# Reading an Interface: A Minibinder on the Helical Face of a DUF3558 Protein

The target was a DUF3558 family protein from Saccharopolyspora, and the binder was an 85-residue minibinder. Structures and outcomes alike were computed, not measured: each effect was worked out by comparing a structure prediction model's scores for the interfaces.

Target sequence: MRITAAAVTAAAAAAVFSSCASTFESPEPPGSLAGADPCTVLSGEELMVMFGVPTPGEPVRDATGSGCRFEHPEFQLAITKHEGRGLQYWQEHRADIGLFQEAQIGEHKVLKLIPEESIGQRVCNQSVVVGTGSINVQVAYAPEALEGTADAAAACQKAWEIAWPIEGKFS

Starting binder sequence: VSEEQRRRNAEINRAVNRELEEAFDRAIREGSPISPEAIERVRALLELNSSEFSEAQREVFDSIDWSKALDLYLRYFLARGLSRQ

Folding the sequences together gives this model.
Amino acid sequence: MRITAAAVTAAAAAAVFSSCASTFESPEPPGSLAGADPCTVLSGEELMVMFGVPTPGEPVRDATGSGCRFEHPEFQLAITKHEGRGLQYWQEHRADIGLFQEAQIGEHKVLKLIPEESIGQRVCNQSVVVGTGSINVQVAYAPEALEGTADAAAACQKAWEIAWPIEGKFS
Amino acid sequence: VSEEQRRRNAEINRAVNRELEEAFDRAIREGSPISPEAIERVRALLELNSSEFSEAQREVFDSIDWSKALDLYLRYFLARGLSRQ
Repeated sequence: MRITAAAVTAAAAAAVFSSCASTFESPEPPGSLAGADPCTVLSGEELMVMFGVPTPGEPVRDATGSGCRFEHPEFQLAITKHEGRGLQYWQEHRADIGLFQEAQIGEHKVLKLIPEESIGQRVCNQSVVVGTGSINVQVAYAPEALEGTADAAAACQKAWEIAWPIEGKFS
Repeated sequence: VSEEQRRRNAEINRAVNRELEEAFDRAIREGSPISPEAIERVRALLELNSSEFSEAQREVFDSIDWSKALDLYLRYFLARGLSRQ
């Protein structure tokens, strides 16, 4: 209530405090996922040549983020954007991951990830680290599509091949 | 998909891969663009499965710029050869 005399002083203090908000420097991202759309990060041309069939994407929305699912006769492909799960996030959660390996494509680390619950399920993730986030490529082979030869290593290799042109989009 | 269709798709994919490797090898050796004839052969091979395309797949296929697609794939092919994954 007696802040009214301080209100005149507070108006001057408000001007002072507003300048303090301007002193933060933006983080320097090595790249940015903000404008990326998992359904269009790879063009129809890239998908067609990589997969041998026209491959429309289907947006996938859930509480955790934005992604895109692509259907292929032999495997499912999911590309998922995680703006808050960068290199530090994955390194800190390494103990909960059944297979974790770091590699590099160009200027980006790429993380080979198989969650513990997915070990033995013919699935692999290759996650391209971009800025403070990551864009993940998951390949999951259907058992009936690749009898006897589709394993986690094959899924890892396919996901790697797909991650390569994705990395190029953020250089 | 049926086992017969899976085998047919695999045969088509192998033929596409052979055409791509030959076209890429020639383009690299000669320092030239991929020929329109090679582009059409790849497109025609991929179209052999078109009777089973959904409407969405047909629309995507008909919209593809095949010269661009093969040029982009050639760049990808060269990068993979260097990475040795």

The starting design sat on a largely greasy patch of the target with an acidic edge. From helix 2 of the binder, Leu46 lay against the target's Met48 and Gly52. Phe53, in a loop, and Gln57, Val60 and Phe61, in helix 3, gathered around the target's Pro54, and Ala56 met Pro56. The Gln57 side chain also hydrogen-bonded to the backbone of Pro54. In the next loop, Ile64 covered Glu45 and Met48, while the backbone of Asp65 hydrogen-bonded to Glu45. Helix 4 supplied Trp66 against Met48, Ala69 against Glu45, Tyr73 against Val49, Tyr76 against Trp164 and Pro165, and Arg80 in a salt bridge with Glu161. This was the first template.

## 1. A56D/A69L/Y73L

The first design combined three swaps. In the template, helix 3's Ala56 touched the target's Pro56, while helix 4's Ala69 and Tyr73 touched Glu45 and Val49. What was modeled here was A56D/A69L/Y73L, and it appeared to impair predicted binding severely. The template stayed as it was. No dependable arrangement emerged, so new contacts could not be read. One possible reason is that A56D set a charge beside a nonpolar proline, but the three effects cannot be separated.

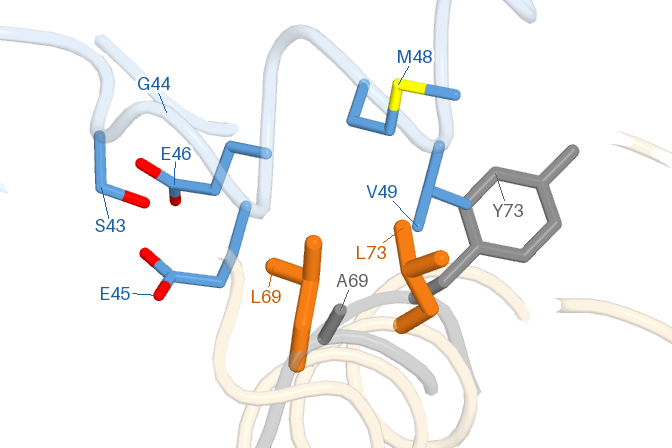
Close-up of A69L and Y73L laid onto the earlier design's pose, with the old side chains gray, the new ones orange and the target's Ser43, Gly44, Glu45, Glu46, Met48 and Val49 blue. These views use one predicted model apiece and draw its polar contacts as dashes; the text goes by what most predictions agree on, which may be fewer bonds.

## 2. L70E/A79I

Both swaps fell in helix 4, where Leu70 only grazed the target's Val49 and Ala79 only grazed Trp164. With L70E/A79I in the binder, its affinity for the target was predicted to fall a long way, and the template was kept. The model gave no trustworthy placement for either new side chain. L70E probably hurt by bringing negative charge to a greasy neighborhood that already had acidic residues nearby, though A79I may have contributed.

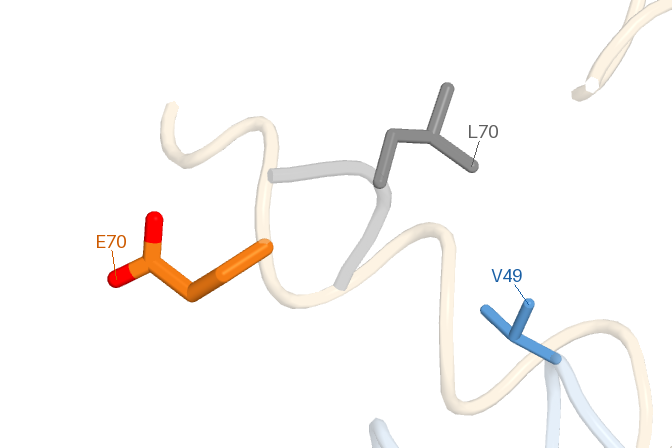
Close-up of L70E laid onto the earlier design's pose, with the target's Val49.

## 3. I64Y

This design made a single swap in the loop before helix 4, where Ile64 lay against the target's Glu45 and Met48. When I64Y was applied, predicted contact with the target persisted at about the same strength, and the template was not replaced. Tyr64 kept both neighbors, added Gly44, and hydrogen-bonded to that residue's backbone. Elsewhere, Arg6 gained a salt bridge with Glu144, but Gln57 lost its hydrogen bond to Pro54 and Val60 lost its contact there. The gains and losses plausibly offset each other.

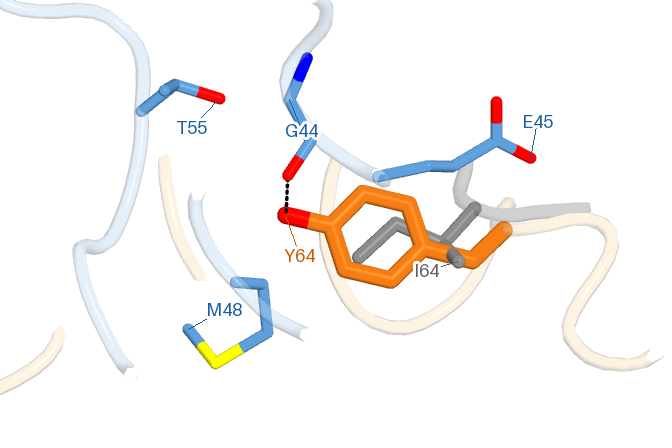
Close-up of I64Y, with the target's Gly44, Glu45, Met48 and Thr55.

## 4. I64V/Y76L/A79Q

Three swaps came together: I64V in the loop, and Y76L and A79Q in helix 4. Ile64 covered the target's Glu45 and Met48, Tyr76 rested on Trp164 and Pro165, and Ala79 skimmed Trp164. For I64V/Y76L/A79Q the predicted affinity pointed down, and far down, so the template stood. The new contacts could not be resolved. A likely factor is that Y76L removed an aromatic ring that had faced a tryptophan, but the design does not isolate it.

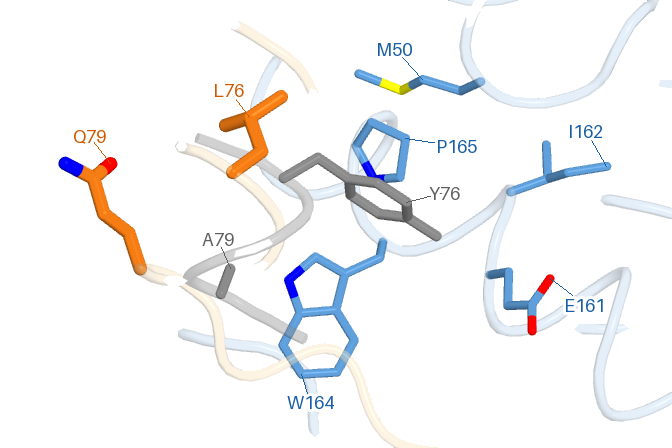
Close-up of Y76L and A79Q, with the target's Met50, Glu161, Ile162, Trp164 and Pro165.

## 5. Q57E/Y76S

In helix 3, Gln57 touched the target's Pro54 and Pro56 and hydrogen-bonded to the backbone of Pro54. In helix 4, Tyr76 lay on Trp164 and Pro165. With Q57E/Y76S made, binding was predicted to be much poorer, and the template was retained. No reliable contacts replaced the old ones. Serine is small and polar, so Y76S probably gave up most of the tyrosine's nonpolar surface; the share owed to Q57E is unknown.

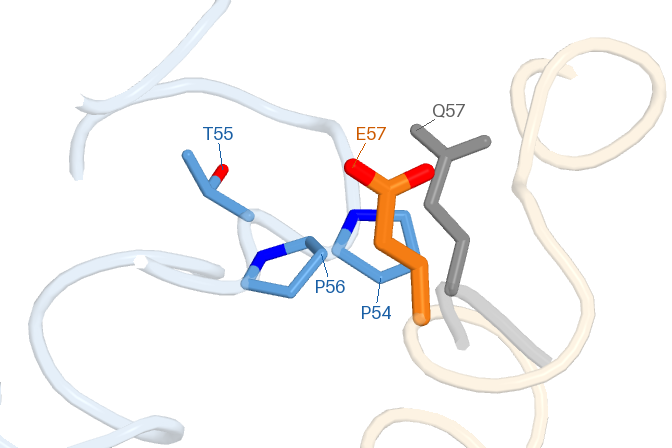
Close-up of Q57E laid onto the earlier design's pose, with the target's Pro54, Thr55 and Pro56.

## 6. A69R/L70Y/R80V

All three swaps were in helix 4. Ala69 touched the target's Glu45, Leu70 brushed Val49, and Arg80 formed a salt bridge with Glu161. What was modeled here was A69R/L70Y/R80V, and it appeared to impair predicted binding badly. The template carried on unchanged. The new side chains had no dependable positions. R80V removed the positive charge that had paired with Glu161, a plausible part of the loss, and any attraction between Arg69 and Glu45 evidently did not make up for the whole.

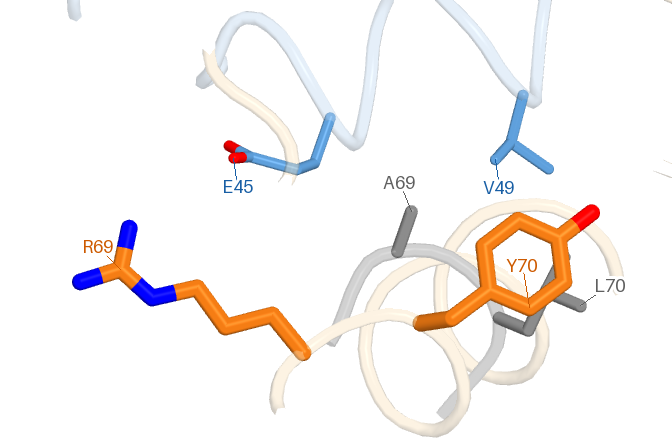
Close-up of A69R and L70Y laid onto the earlier design's pose, with the target's Glu45 and Val49.

## 7. I64V/K68A/A69G

These swaps trimmed three neighboring side chains around the target's Glu45. Ile64 also covered Met48, Lys68 came only marginally close to Glu45, and Ala69 rested against it. With I64V/K68A/A69G in the binder, its affinity was predicted to drop steeply, and the template was unchanged. No contacts could be assigned with confidence. Every swap removed bulk, and K68A also removed a positive charge near an acidic residue, so a thinner contact is the likely reason.

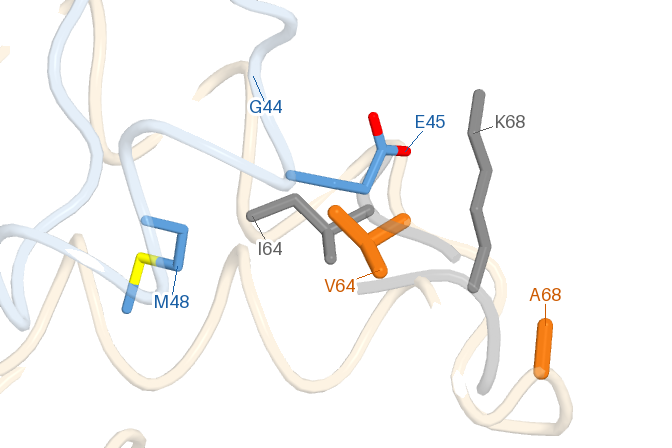
Close-up of I64V and K68A laid onto the earlier design's pose, with the target's Gly44, Glu45 and Met48.

## 8. Q57S/D65G/L70F

Gln57 held the target's Pro54 and Pro56, with a hydrogen bond to the backbone of Pro54. Asp65 hydrogen-bonded to Glu45 through its own backbone, and Leu70 grazed Val49. When Q57S/D65G/L70F was applied, predicted contact with the target weakened greatly, so the template remained. The interface could not be read reliably. Serine is much shorter than glutamine, which may have cost contact with the prolines, but the other two swaps share the suspicion.

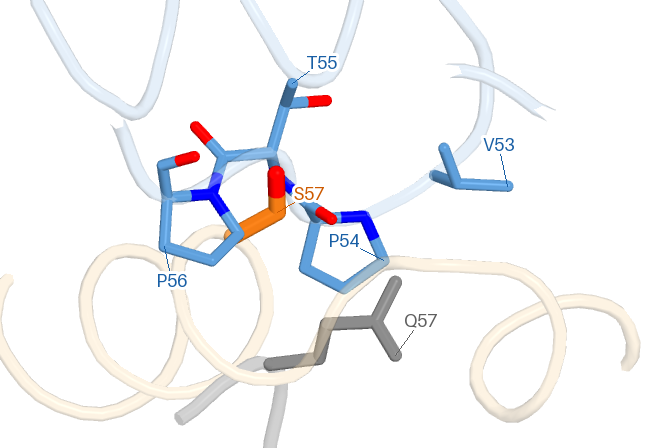
Close-up of Q57S laid onto the earlier design's pose, with the target's Val53, Pro54, Thr55 and Pro56.

## 9. I64V/Y76L/A79H

This design repeated I64V and Y76L but placed histidine at position 79. The old residues were as before: Ile64 on the target's Glu45 and Met48, Tyr76 on Trp164 and Pro165, and Ala79 just reaching Trp164. For I64V/Y76L/A79H the predicted affinity again went down by a wide margin, and the template held. New contacts stayed unresolved. Whatever His79 offered, it did not rescue the combination, which keeps suspicion on the two shared swaps.

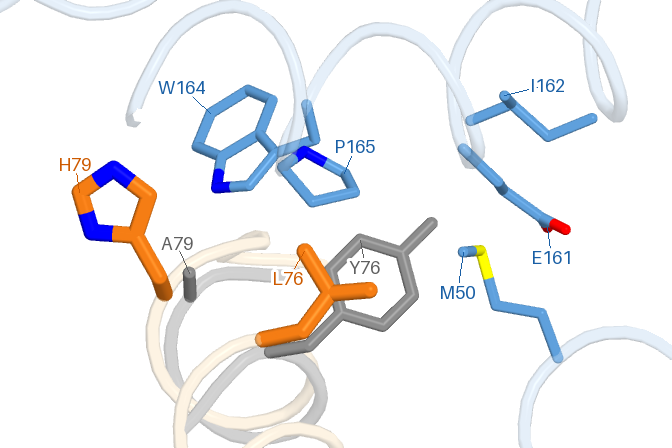
Close-up of Y76L and A79H laid onto the earlier design's pose, with the target's Met50, Glu161, Ile162, Trp164 and Pro165.

## 10. Y73S/A79H

Here A79H was paired with Y73S, also in helix 4. Tyr73 lay on the target's Val49, and Ala79 made only slight contact with Trp164. With Y73S/A79H made, binding was predicted to be better, and this design became the new template. The binder shifted on the target. Ser73 still touched Val49, while His79 now rested against Trp164. An aromatic histidine can offer a tryptophan more than alanine can, a likely benefit, though Y73S was not tested apart from it.

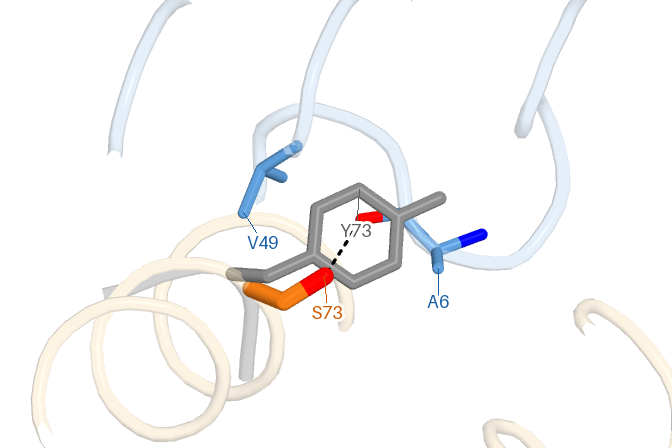
Close-up of Y73S, with the old binder laid onto the new pose and the target's Ala6 and Val49.

## 11. F61I/K68E/A69S

In the new template, helix 3's Phe61 lay on the target's Met48 and Pro54. In helix 4, Lys68 now formed a salt bridge with Glu45, which Ala69 also touched. What was modeled here was F61I/K68E/A69S, and it appeared to impair predicted binding heavily. The template was not updated. No firm contacts were recovered. K68E turned an attraction to Glu45 into a likely repulsion, the plainest explanation, although F61I also gave up an aromatic ring.

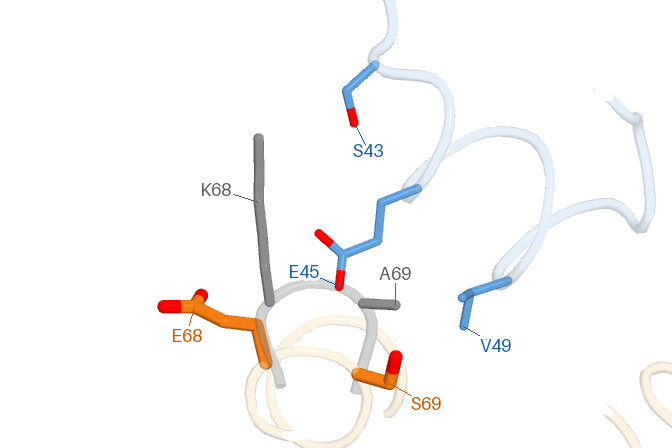
Close-up of A69S and K68E, with the target's Ser43, Glu45 and Val49.

## 12. L46F/S73P/F77M

Leu46, in helix 2, touched the target's Met48 and Gly52. In helix 4, Ser73 touched Val49, while Phe77 had no steady target contact. With L46F/S73P/F77M in the binder, its affinity was predicted to fall far, and the template was preserved. The new contacts were not trustworthy. Proline usually disrupts a helix, so S73P probably disturbed the segment carrying much of the interface, but the other swaps cannot be cleared.

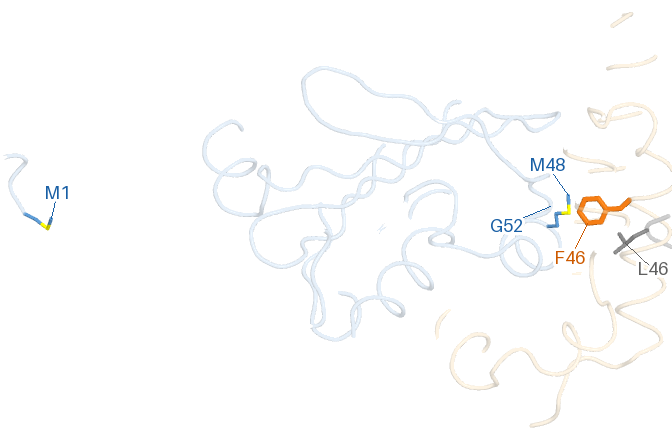
Close-up of L46F, with the target's Met1, Met48 and Gly52.

## 13. Q57L/R75F

Gln57 still touched the target's Pro54 and Pro56 and hydrogen-bonded to the backbone of Pro54. Arg75, in helix 4, made no steady contact. When Q57L/R75F was applied, predicted contact with the target weakened drastically, and the template went forward untouched. No reliable interface appeared. Leucine is close to glutamine in size but cannot form the side-chain hydrogen bond, a probable cost; R75F remains a possible contributor.

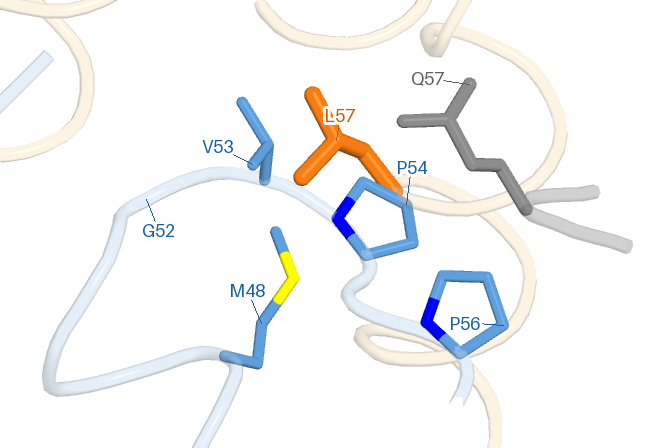
Close-up of Q57L laid onto the earlier design's pose, with the target's Met48, Gly52, Val53, Pro54 and Pro56.

## 14. A69F

This single swap replaced helix 4's Ala69, which touched the target's Glu45. For A69F the predicted affinity pointed up, a plain improvement, and the design became the template. The pose shifted again, and Phe69 lay against Met48 and Val49. Some contacts were lost: Asp65 with Glu45, Ser73 with Val49, and a Tyr76 hydrogen bond to Glu46. The gain probably came from a large nonpolar ring meeting nonpolar target side chains.

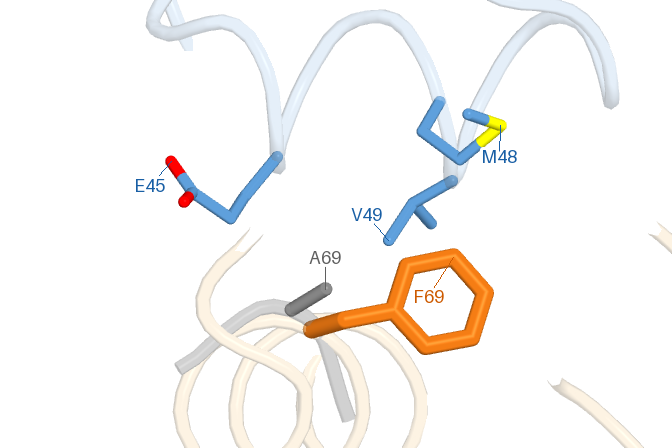
Close-up of A69F, with the target's Glu45, Met48 and Val49.

## 15. I39K/V60I/I64V

Ile39, in helix 2, had no steady target contact. Val60, in helix 3, touched the target's Pro54 and Pro56, and Ile64 covered Gly44, Glu45 and Met48. With I39K/V60I/I64V made, binding was predicted to be poorer, and the template was kept. Lys39 still met nothing, and Ile60 kept both prolines. Val64 retained only faint contact with Glu45 and Met48, despite a new salt bridge from Arg80 to Glu161. The smaller side chain at 64 is the likeliest weak point.

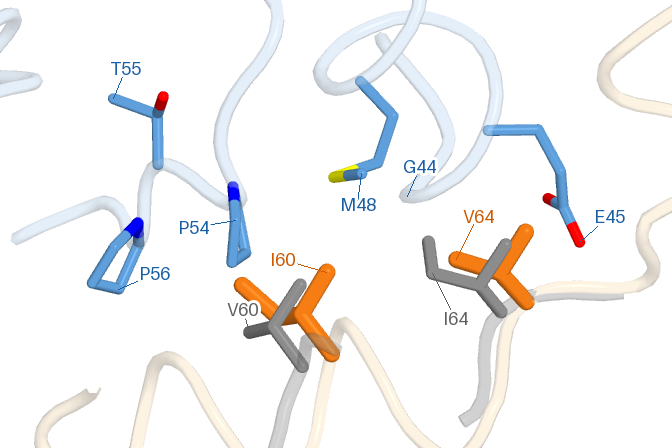
Close-up of V60I and I64V, with the target's Gly44, Glu45, Met48, Pro54, Thr55 and Pro56.

## 16. N13A/V60I/G81E

V60I returned, now with N13A in helix 1 and G81E in helix 4. Asn13 lightly met the target's Phe51 and Gly52, Val60 touched Pro54 and Pro56, and Gly81 had no steady contact. What was modeled here was N13A/V60I/G81E, and it appeared to enhance predicted binding by a large margin, making it the new template. Ala13 settled against Gly52 and Val53, and Ile60 kept its prolines. Arg6 gained a hydrogen bond to the backbone of Pro73, which Ala10 also touched, while Phe61 lost Pro54. Small, nonpolar Ala13 may have let helix 1 sit closer, but no swap was isolated, and Glu81 touched nothing.

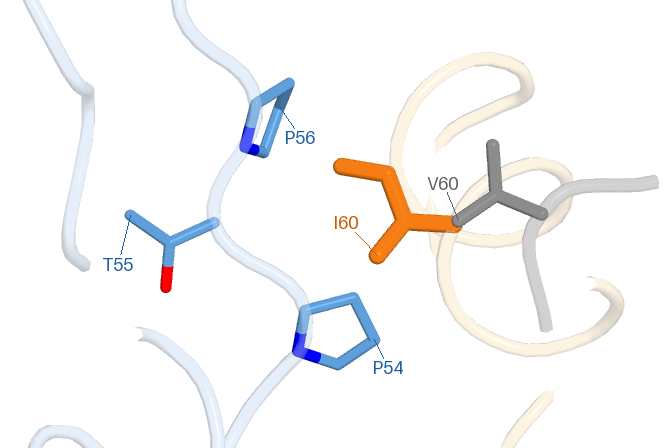
Close-up of V60I, with the old binder laid onto the new pose and the target's Pro54, Thr55 and Pro56.

## 17. L70F/Y76L

Both swaps were in helix 4. In this template Leu70 had no steady target contact, while Tyr76 lay on the target's Val49 and Met50. With L70F/Y76L in the binder, its affinity was predicted to fall sharply, and the template was left in place. Phe70 still found no partner, and Leu76 kept Val49 but lost Met50. Helix 1 gave up contacts to Val53 and the Arg6 hydrogen bond to Pro73, and Arg80 came near the like-charged Lys158. New contacts from Leu46 and Phe61 did not compensate. Losing the tyrosine's larger aromatic surface is a likely cause.

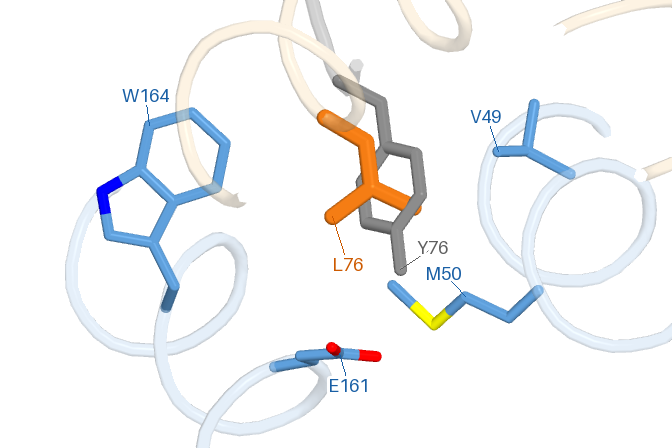
Close-up of Y76L, with the target's Val49, Met50, Glu161 and Trp164.

## The final design

The best design overall was the one from trial 16. It carried N13A, V60I, A69F, Y73S, A79H and G81E, and was predicted to bind far better than the start.

Final binder sequence: VSEEQRRRNAEIARAVNRELEEAFDRAIREGSPISPEAIERVRALLELNSSEFSEAQREIFDSIDWSKFLDLSLRYFLHRELSRQ

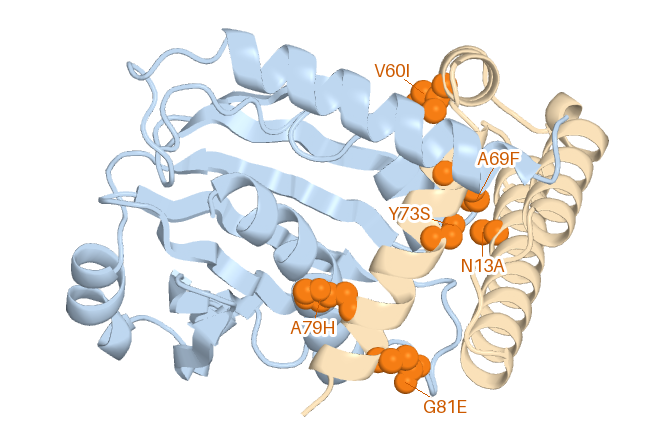
The whole final complex, with the target pale blue, the binder pale orange and the side chains that differ from the start shown as orange spheres.

## What this target wants from a binder

The predictions favored a broad nonpolar contact, held at its edges by a few polar and charged ones. At the center, the target's Met48 and Val49 suited a large aromatic at binder position 69. Phenylalanine helped there on its own, whereas leucine, arginine, glycine and serine appeared only in failing combinations. Position 76 favored tyrosine: every design with leucine or serine there was predicted far worse, though always with other swaps present.

Around the target's Pro54 and Pro56, the predictions favored keeping Gln57, which combined nonpolar contact with a side-chain hydrogen bond. Glutamate, serine and leucine there all accompanied large losses. Isoleucine at 60 kept the proline contacts, but it appeared in both a worse and a much better design, so its own value is unsettled. At 64, isoleucine or tyrosine served about equally, while valine never appeared in an improved design.

The target's acidic Glu45 and Glu161 favored positive partners, Lys68 and Arg80; removing or reversing those charges coincided with heavy losses. Histidine at 79 suited Trp164, but only where Tyr76 and Ile64 were intact. Along helix 1, a small residue at 13 and an arginine at 6 accompanied close contact with Gly52, Val53 and Pro73.

The predictions advised against negative charge facing the acidic edge, proline within helix 4, and trimming of the side chains that cover Met48. Position 70 also looked best left as leucine, since glutamate, tyrosine and phenylalanine all came with large losses, though never alone.